Ranking antibody variants against rice ATG8D

Autophagy-related protein 8D (ATG8D) from rice, Oryza sativa subsp. japonica, belongs to a family of ubiquitin-like proteins that help build autophagosomes. The site considered here spans an exposed strand and the helices and loops beside it, mixing hydrophobic patches with charged side chains. The binder was an antibody Fv, made of heavy chain (HC) and light chain (LC) variable domains.

Target sequence: MKPRPFKEEFTLEERAKESAAMIASYPDRIPVIVEKFSRSNLPEMEKRKYLVPCNMPVGQFIFILRSRLHLSPGTALFVFVNNTLPQTAQLMGSVYESYKDEGDGFLYLCYSSEKTFG

Starting design: VH: EVQLVQSGAEVKKPGASVKVSCKASGYNIYFVDMHWVRQAPGQGLEWIGGILPGSGVAKYRQKFQGRVTMTADTSTSTVYMELSSLRSEDTAVYYCARGSDWNGGLEGSTSFDVWGQGTLVTVSS VL: DVQVTQSPSSLSASVGDRVTITCRSSQSLSSFFLDNPLSWYLHKPGKAPQLLIYEASKRASGVPDRFSGSGSGTDFTLTISSLQPEDFATYYCMQPFYGLFTFGQGTKVEIK

Modelled complex:
Amino acid sequence: MKPRPFKEEFTLEERAKESAAMIASYPDRIPVIVEKFSRSNLPEMEKRKYLVPCNMPVGQFIFILRSRLHLSPGTALFVFVNNTLPQTAQLMGSVYESYKDEGDGFLYLCYSSEKTFG
Amino acid sequence: EVQLVQSGAEVKKPGASVKVSCKASGYNIYFVDMHWVRQAPGQGLEWIGGILPGSGVAKYRQKFQGRVTMTADTSTSTVYMELSSLRSEDTAVYYCARGSDWNGGLEGSTSFDVWGQGTLVTVSS
Amino acid sequence: DVQVTQSPSSLSASVGDRVTITCRSSQSLSSFFLDNPLSWYLHKPGKAPQLLIYEASKRASGVPDRFSGSGSGTDFTLTISSLQPEDFATYYCMQPFYGLFTFGQGTKVEIK
Repeated sequence: MKPRPFKEEFTLEERAKESAAMIASYPDRIPVIVEKFSRSNLPEMEKRKYLVPCNMPVGQFIFILRSRLHLSPGTALFVFVNNTLPQTAQLMGSVYESYKDEGDGFLYLCYSSEKTFG
Repeated sequence: EVQLVQSGAEVKKPGASVKVSCKASGYNIYFVDMHWVRQAPGQGLEWIGGILPGSGVAKYRQKFQGRVTMTADTSTSTVYMELSSLRSEDTAVYYCARGSDWNGGLEGSTSFDVWGQGTLVTVSS
Repeated sequence: DVQVTQSPSSLSASVGDRVTITCRSSQSLSSFFLDNPLSWYLHKPGKAPQLLIYEASKRASGVPDRFSGSGSGTDFTLTISSLQPEDFATYYCMQPFYGLFTFGQGTKVEIK
């Protein structure tokens, strides 16, 4: 069963309150929501909500997501923010500051089996 | 095999400081938080604080704020807790414990799955 | 600050008995990121604490089936279905709240 988008499950007020509480409590982490691109045939993520260390490289984050999706070595996984692929050497904290949702304070990532988005 | 090995027992006088080490093996500590818990004689378990070694950011129980400092050296896979201005009531066994988010740190710790053997710190005049 | 109260403080039971320990927190621990994040520990004199149950109901690796956890919100239970001689120990719940952690005061289980 496909879960509801996080923004549809929770109000803006609920999301903003929670992200602010997380940032205050975990100053070295960022709140991240990971959702599947609706047209991709990849598995649904078991857990969509993360507190990611700021200094974790994007490449390491993607590696962990592959493991959590139980993907075979040949299966492609692309992770997008705002329809772009962040560089694997970039830190997740840097991605957060550049792309966080200004209204609710979460970073939204989308994953797909295909490199093209749009 | 994951192991946490702590430094040996310490005897201190009131007003001194103690620094206890916790060396981790069998995993990379960088993105896995480490916690310190103590048990005074006849008392229960008491959480002191924790640190994420890769960031160096620590959080402490308020009653220890100002007296405790936690640090990490990722190059030696070692975490330290220093407790200053020691009093007799600080006599306890001190444990380090690994947070349950050892698998990359993507979810905040909710439990402590691996524990050190404990370090007895005795504060007496 | 989250208050965590365990009951009973101590109990005596015979081998084979069903033992139930409760843990109550002053506020619900569920959040967007954490669903019932309570854990249970066993602690014997001279040994390090041992994780038994995490996320309220999940058994840690190597923990016998006789240990089970249940509960949600503010009320949680550890059950030992058939007490064994090696189960005499002090049991602690622990509840995280926004990066802080609070242990219950402990329940000493004595075997008769």

Numbering runs sequentially along each chain, not by an antibody scheme, and residues without an HC or LC label belong to the target. Nothing was measured experimentally: all structures and binding effects are computational predictions.

At the start, HC Leu106 in CDR-H3 lay among Tyr50, Val52, Met56, Phe61, Ile64 and Arg68, and hydrogen-bonded backbone to backbone with Leu51. In CDR-L1, LC Phe32 rested near Phe6 and Phe10, and LC Phe33 near Met22 and Phe106. Each round made changes to the working design, meaning the best variant so far.

1. After HC Ser55 to Glu, HC Lys59 to Gly, HC Glu107 to Gln and LC Phe33 to Ile, the binder was predicted to hold the target far more loosely than the starting design did. No reliable bound structure emerged, so the new contacts are unknown. Previously, HC Ser55 had hydrogen-bonded to Asp28, HC Lys59 had bonded to the Ser25 backbone, and HC Glu107 had formed salt bridges with Lys47 and Arg68. LC Phe33 had nestled among Met22, Pro31, Lys49, Tyr50, Leu51 and Phe106. Underfilling that pocket or placing an acid beside Asp28 could have hurt, but neither was tested alone.

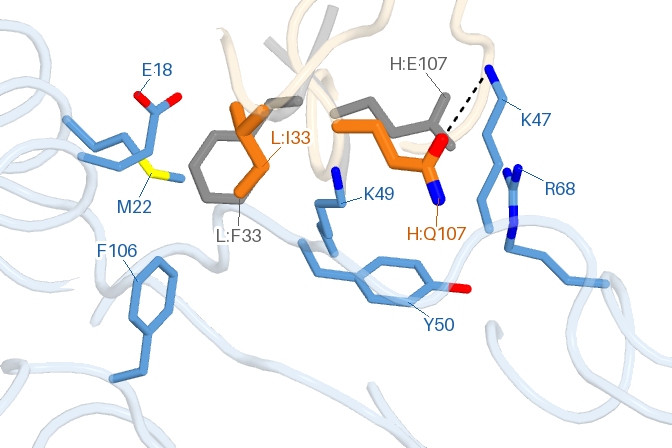
LC Phe33 to Ile and HC Glu107 to Gln, with old side chains in gray, new ones in orange, and target residues including Met22, Lys47, Arg68 and Phe106 in blue. The close-ups each come from a single predicted structure, whose polar contacts are dashed; the text goes by what most predictions agree on, which may be fewer bonds.

2. HC Phe31 to Tyr, HC Leu52 to Trp, HC Glu107 to Asp and LC Ser31 to Arg: predicted binding deteriorated sharply versus the working design. HC Phe31 had covered Pro53, Asn55, Met56 and Gln60, HC Leu52 had leaned on Pro53, and LC Ser31 had grazed Glu18. These side chains all grew, while the acid facing Lys47 and Arg68 shortened. The variant's placement on the target was too uncertain to show which change mattered.

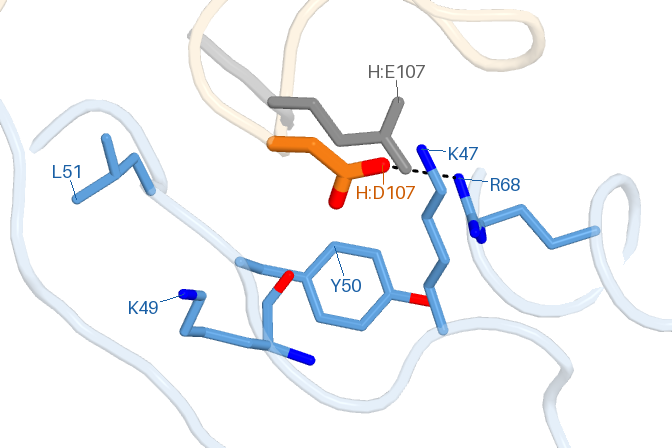
HC Glu107 to Asp, shown with Lys47, Tyr50 and Arg68.

3. Given HC Leu52 to His, HC Val57 to His and HC Leu106 to Ile, the variant was expected to fall short of the working design in binding. HC Ile106 kept the leucine's contacts, and HC His57 touched Pro27 as well as Asp28. HC His52, however, left Pro53, and HC Phe31 lost Pro53, Asn55 and Met56. Poorer hydrophobic cover around Pro53 may have outweighed gains elsewhere, such as a salt bridge from LC Asp35 to Lys49.

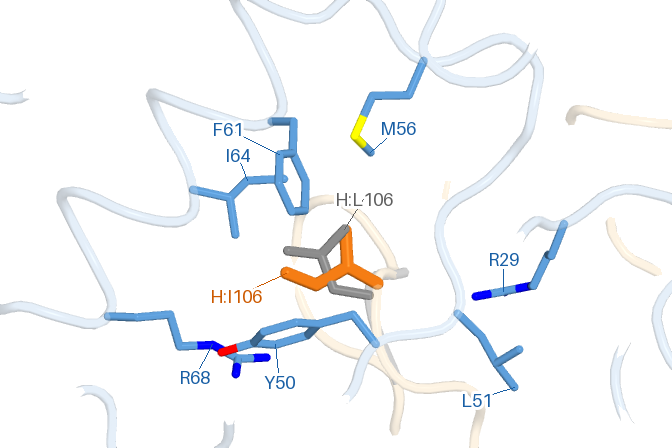
HC Leu106 to Ile among Tyr50, Met56, Phe61 and Ile64.

4. The variant carrying LC Phe32 to His was modelled as a weaker binder. The phenylalanine had lain against Phe6, Phe10, Glu14, Arg15 and Glu18. Histidine kept the backbone hydrogen bond to Lys49 and bonded to Glu14, but gave up Phe6, Arg15 and Glu18. This lone change suggests that nonpolar contact is worth more on this partly aromatic patch than an added polar bond.

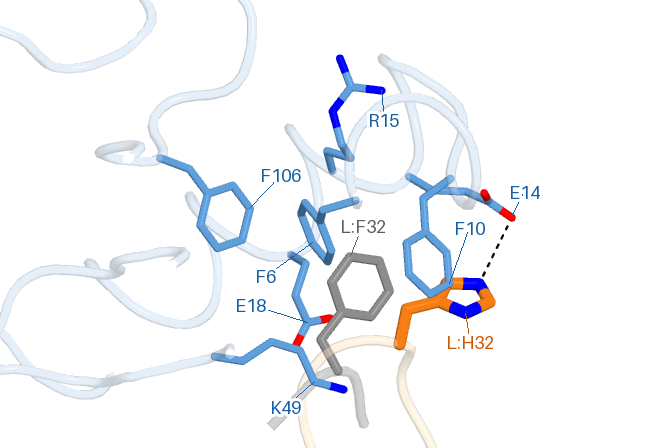
LC Phe32 to His, shown with Phe6, Phe10, Glu14 and Lys49.

5. With HC Tyr30 to Phe, HC Leu52 to Phe, HC Asn103 to Asp and LC Phe97 to Tyr applied, computed binding was greatly reduced. Lacking a hydroxyl, HC Phe30 lost the hydrogen bond to Asn55, and neighbouring HC Phe31 came away from Pro53 and Asn55. HC Phe52 still met Pro53, HC Asp103 gained a salt bridge to Arg68, and LC Tyr97 made no lasting contact. The loosened CDR-H1 edge is a plausible cause, though no single change can be blamed.

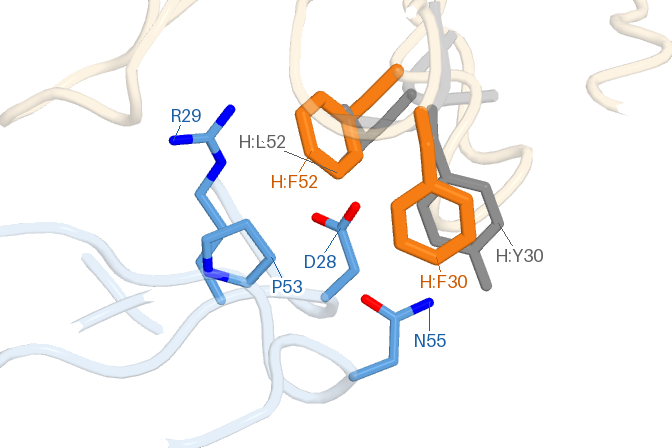
HC Leu52 to Phe and HC Tyr30 to Phe near Pro53 and Asn55.

6. With HC Glu107 to Leu, LC Phe32 to Ile and LC Phe97 to Tyr, predicted binding held steady. HC Leu107 exchanged the glutamate's salt bridges for contact with Lys49 and a backbone hydrogen bond to Lys47. LC Ile32 still covered Phe6 and Phe10, while LC Tyr97 stayed off the target. Elsewhere, HC Asp101 paired with Lys47, but HC Leu106 lost its bond to Leu51. Gains and losses apparently cancelled, and the changes were not kept.

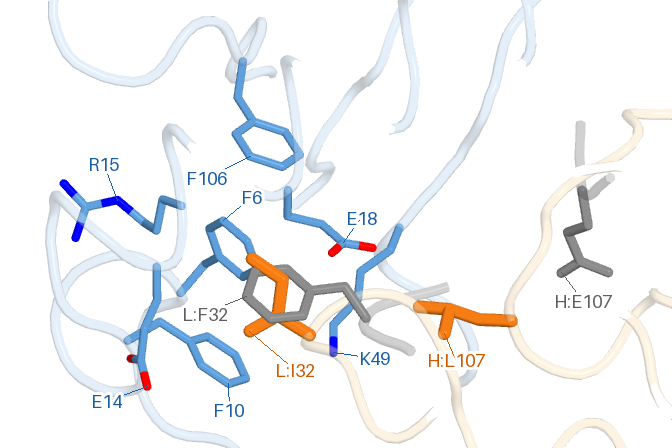
LC Phe32 to Ile and HC Glu107 to Leu, shown with Phe6, Phe10, Glu18 and Lys49.

7. After HC Ser55 to Asn, the binder was predicted to grip the target more loosely than the working design did. Like serine, asparagine touched Asp28 and hydrogen-bonded to it, so the local contacts do not explain the drop. Indirect losses, including the bond from HC Tyr30 to Asn55, may have contributed.

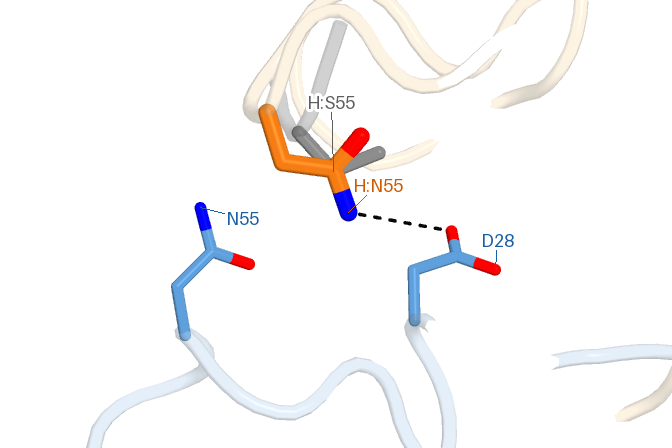
HC Ser55 to Asn beside the target's Asp28 and Asn55.

8. HC Leu52 to Phe, HC Asn103 to Asp, HC Leu106 to Thr and HC Ser111 to Tyr: modelled binding deteriorated versus the working design. The antibody shifted on the target, and HC Thr106 ended up at Tyr26, outside the leucine's hydrophobic pocket. HC Phe52 remained on Pro53, HC Asp103 bonded through its backbone to Lys47, and HC Tyr111 found no regular partner. Threonine may be too small and polar to anchor the loop, although it was not tested alone.

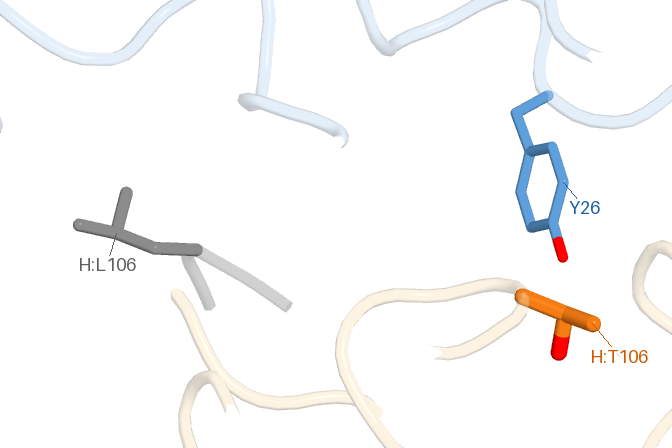
HC Leu106 to Thr near Tyr26, with the old binder overlaid on the new pose.

9. Given HC Gly108 to Pro, the variant was expected to surpass the working design in binding. Glycine had only brushed Leu51, whereas the proline ring settled against Tyr26, Arg29 and Leu51. Proline probably helped by filling that space, and perhaps by stiffening CDR-H3. Despite some lost light chain contacts, including the bond from LC Tyr98 to Glu18, this became the working design.

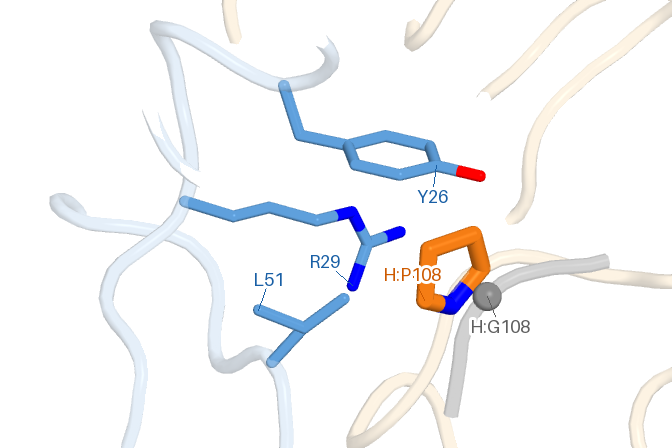
HC Gly108 to Pro, shown with Tyr26, Arg29 and Leu51.

10. The variant with HC Tyr30 to Ile, HC Gly54 to Ala, HC Val57 to Ser and HC Leu106 to Ile behaved in the predictions as the working design's equal. HC Ile106 preserved the pocket contacts, HC Ala54 the backbone bond to Asn55, and HC Ser57 the contact with Asp28. HC Ile30 no longer reached Asn55, a loss possibly offset by a new bond from HC Asn103 to Arg68. None of these changes was carried forward.

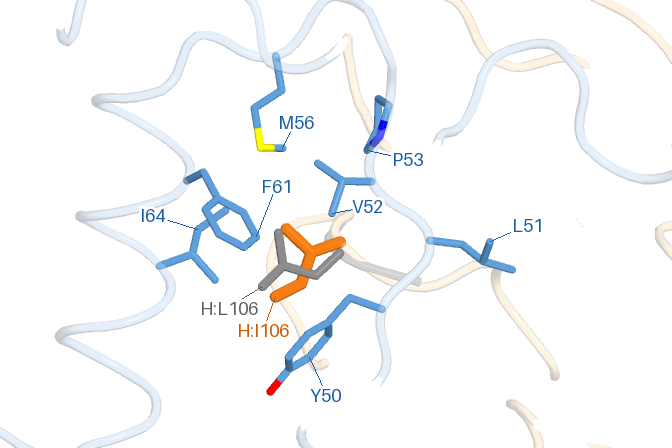
HC Leu106 to Ile, shown with Tyr50, Val52, Phe61 and Ile64.

11. With HC Glu107 to Met, HC Ser109 to Ala and LC Phe32 to Ile applied, predicted binding was enhanced. The glutamate had by now been pairing with Lys47 and touching Tyr50. Methionine dropped the salt bridge and lay along Lys47, Tyr50 and Leu51, a surface that may suit a flexible nonpolar chain. LC Ile32 kept the phenylalanine's contacts, and HC Ala109 had no persistent ones. The credit cannot be divided, and all three changes entered the working design.

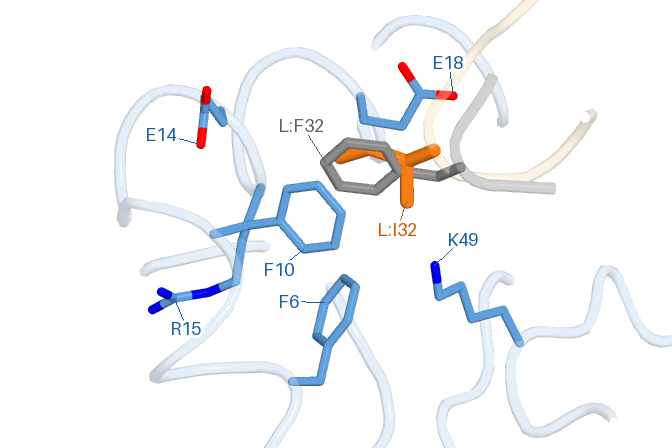
LC Phe32 to Ile near Phe6, Phe10, Glu18 and Lys49.

12. With HC Leu52 to Phe, HC Asn103 to Asp and HC Met107 to Leu, computed binding stayed about level. HC Phe52 reached Arg29 as well as Pro53, and HC Asp103 turned a hydrogen bond with Arg68 into a salt bridge. HC Leu107 kept Lys47 and Tyr50 but lost Leu51, while LC Ile32 slipped off Phe6. The trade seems to have been even, and the working design stood.

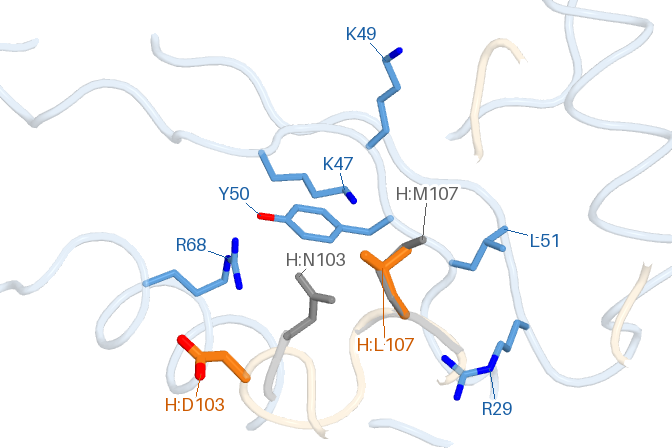
HC Met107 to Leu and HC Asn103 to Asp, shown with Lys47, Tyr50, Leu51 and Arg68.

13. After HC Phe31 to Tyr, HC Leu52 to Asp and HC Leu106 to Phe, the binder's predicted hold was far looser than the working design's. HC Tyr31 hydrogen-bonded to Gln60 but left Pro53 and Asn55. HC Asp52 also left Pro53, pairing with Arg29 while sitting close to the like charge of Asp28. HC Phe106 stayed in the pocket and extended to Pro53. Repulsion, lost hydrophobic contact and crowding could each have played a part.

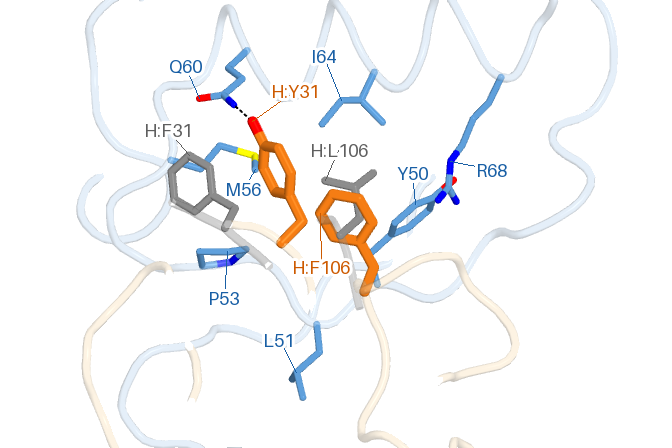
HC Leu106 to Phe and HC Phe31 to Tyr near Tyr50, Pro53, Met56 and Gln60.

14. LC Ser31 to Asn: predicted binding held steady versus the working design. The longer side chain rested on Glu18, which serine had only skimmed, and LC Tyr98 regained its bond to that residue. These additions were apparently too modest to matter, and the change was not kept.

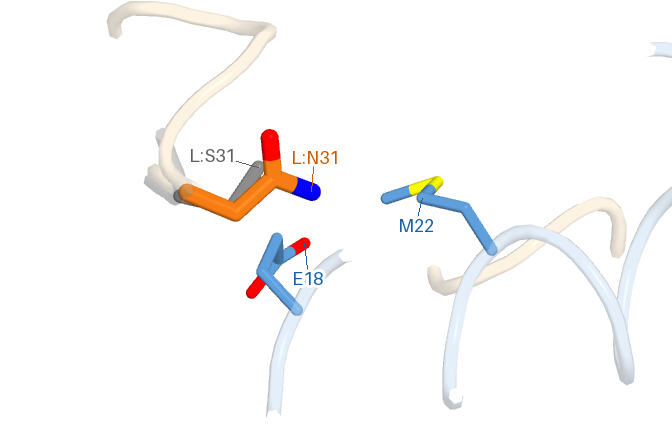
LC Ser31 to Asn, shown with Glu18 and Met22.

15. Given HC Asp33 to Glu, HC Asn103 to Asp, LC Ser31 to Asn and LC Leu34 to Phe, the variant was expected to bind slightly better than the working design. HC Glu33 formed a salt bridge with Arg29 and LC Phe34 met Leu51, both from previously unengaged positions. HC Asp103 added charge pairing to the asparagine's contacts with Lys47 and Arg68, and LC Asn31 hydrogen-bonded to Glu18. Better charge matching may explain the small gain, and all four changes were carried forward.

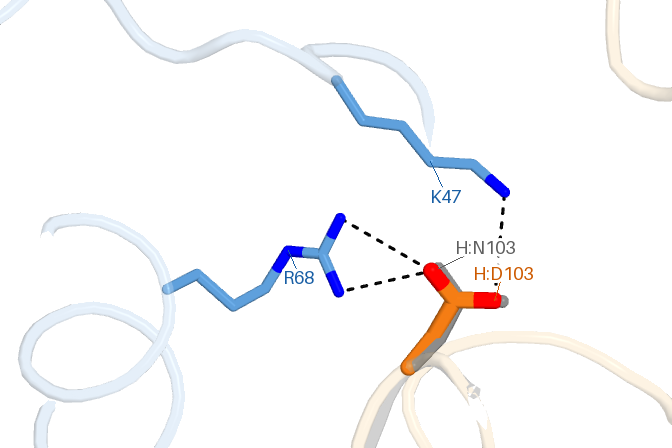
HC Asn103 to Asp beside Lys47 and Arg68.

16. The variant with HC Tyr30 to Thr, HC Leu52 to Tyr, HC Ser55 to Asn and HC Gly105 to Leu was modelled as a compromised binder. HC Leu105 gained contact with Ile64, HC Tyr52 stayed on Pro53, and HC Asn55 still bonded to Asp28. But HC Thr30 lost Asn55, HC Phe31 lost Pro53 and Asn55, and HC Val57 lost Asp28. This edge of the interface appears to have loosened again.

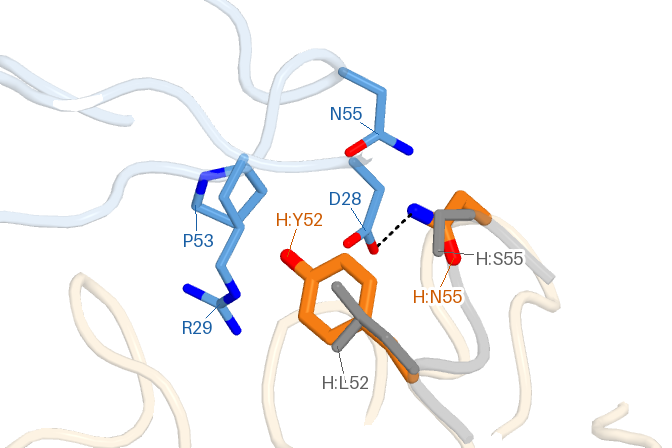
HC Leu52 to Tyr and HC Ser55 to Asn near Asp28, Arg29 and Pro53.

17. With HC Pro108 to Gly applied, predicted binding was reduced. Glycine made only glancing contact with Tyr26, Arg29 and Leu51, while HC Leu106 lost Val52 and HC Met107 lost Leu51. The reversal agreed with round 9 and suggests that proline also held its neighbours in place.

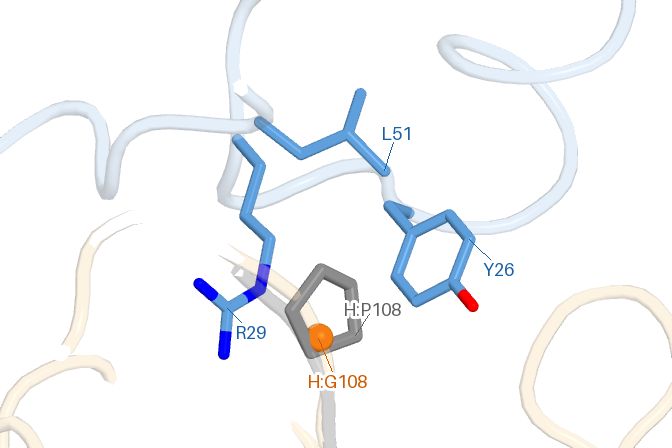
HC Pro108 to Gly, shown with Tyr26, Arg29 and Leu51.

The best design overall came from round 15 and was predicted to bind far better than the start, with a confidently modelled interface. It carried HC Glu33, HC Asp103, HC Met107, HC Pro108, HC Ala109, LC Asn31, LC Ile32 and LC Phe34.

Final design: VH: EVQLVQSGAEVKKPGASVKVSCKASGYNIYFVEMHWVRQAPGQGLEWIGGILPGSGVAKYRQKFQGRVTMTADTSTSTVYMELSSLRSEDTAVYYCARGSDWDGGLMPATSFDVWGQGTLVTVSS VL: DVQVTQSPSSLSASVGDRVTITCRSSQSLSNIFFDNPLSWYLHKPGKAPQLLIYEASKRASGVPDRFSGSGSGTDFTLTISSLQPEDFATYYCMQPFYGLFTFGQGTKVEIK

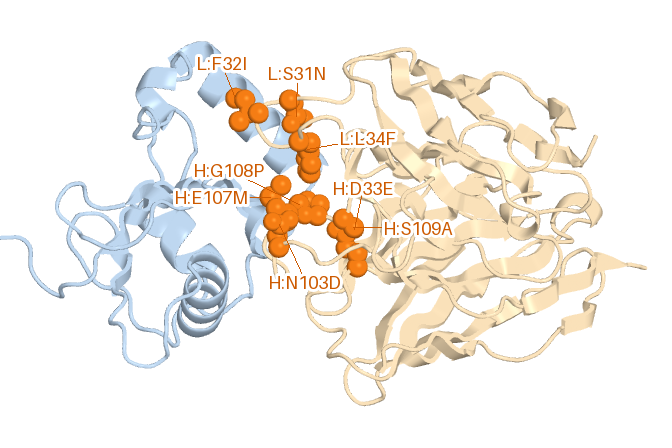
The final complex, with the target in pale blue, the binder in pale orange and side chains that differ from the start as orange spheres.

For this target, the predictions favor a hydrophobic core built from CDR-H3 and CDR-L1. That means leucine or isoleucine at HC 106, with its backbone bonded to Leu51, and a nonpolar chain such as methionine at HC 107. Proline at HC 108 has the firmest support, having been tested alone in both directions. LC 32 suits isoleucine or phenylalanine, and every working design kept phenylalanine at LC 33.

Around that core, the predictions favor keeping HC Phe31 and HC Leu52 against Pro53, and HC Ser55 at Asp28. More tentatively, they favor acids at HC 33 and HC 103, facing Arg29, Lys47 and Arg68. They argue against histidine at LC 32, asparagine at HC 55 and glycine at HC 108. On the weaker evidence of combined changes, they also advise against a small polar residue at HC 106, acids close to Asp28, and changes that pull HC Phe31 off the target.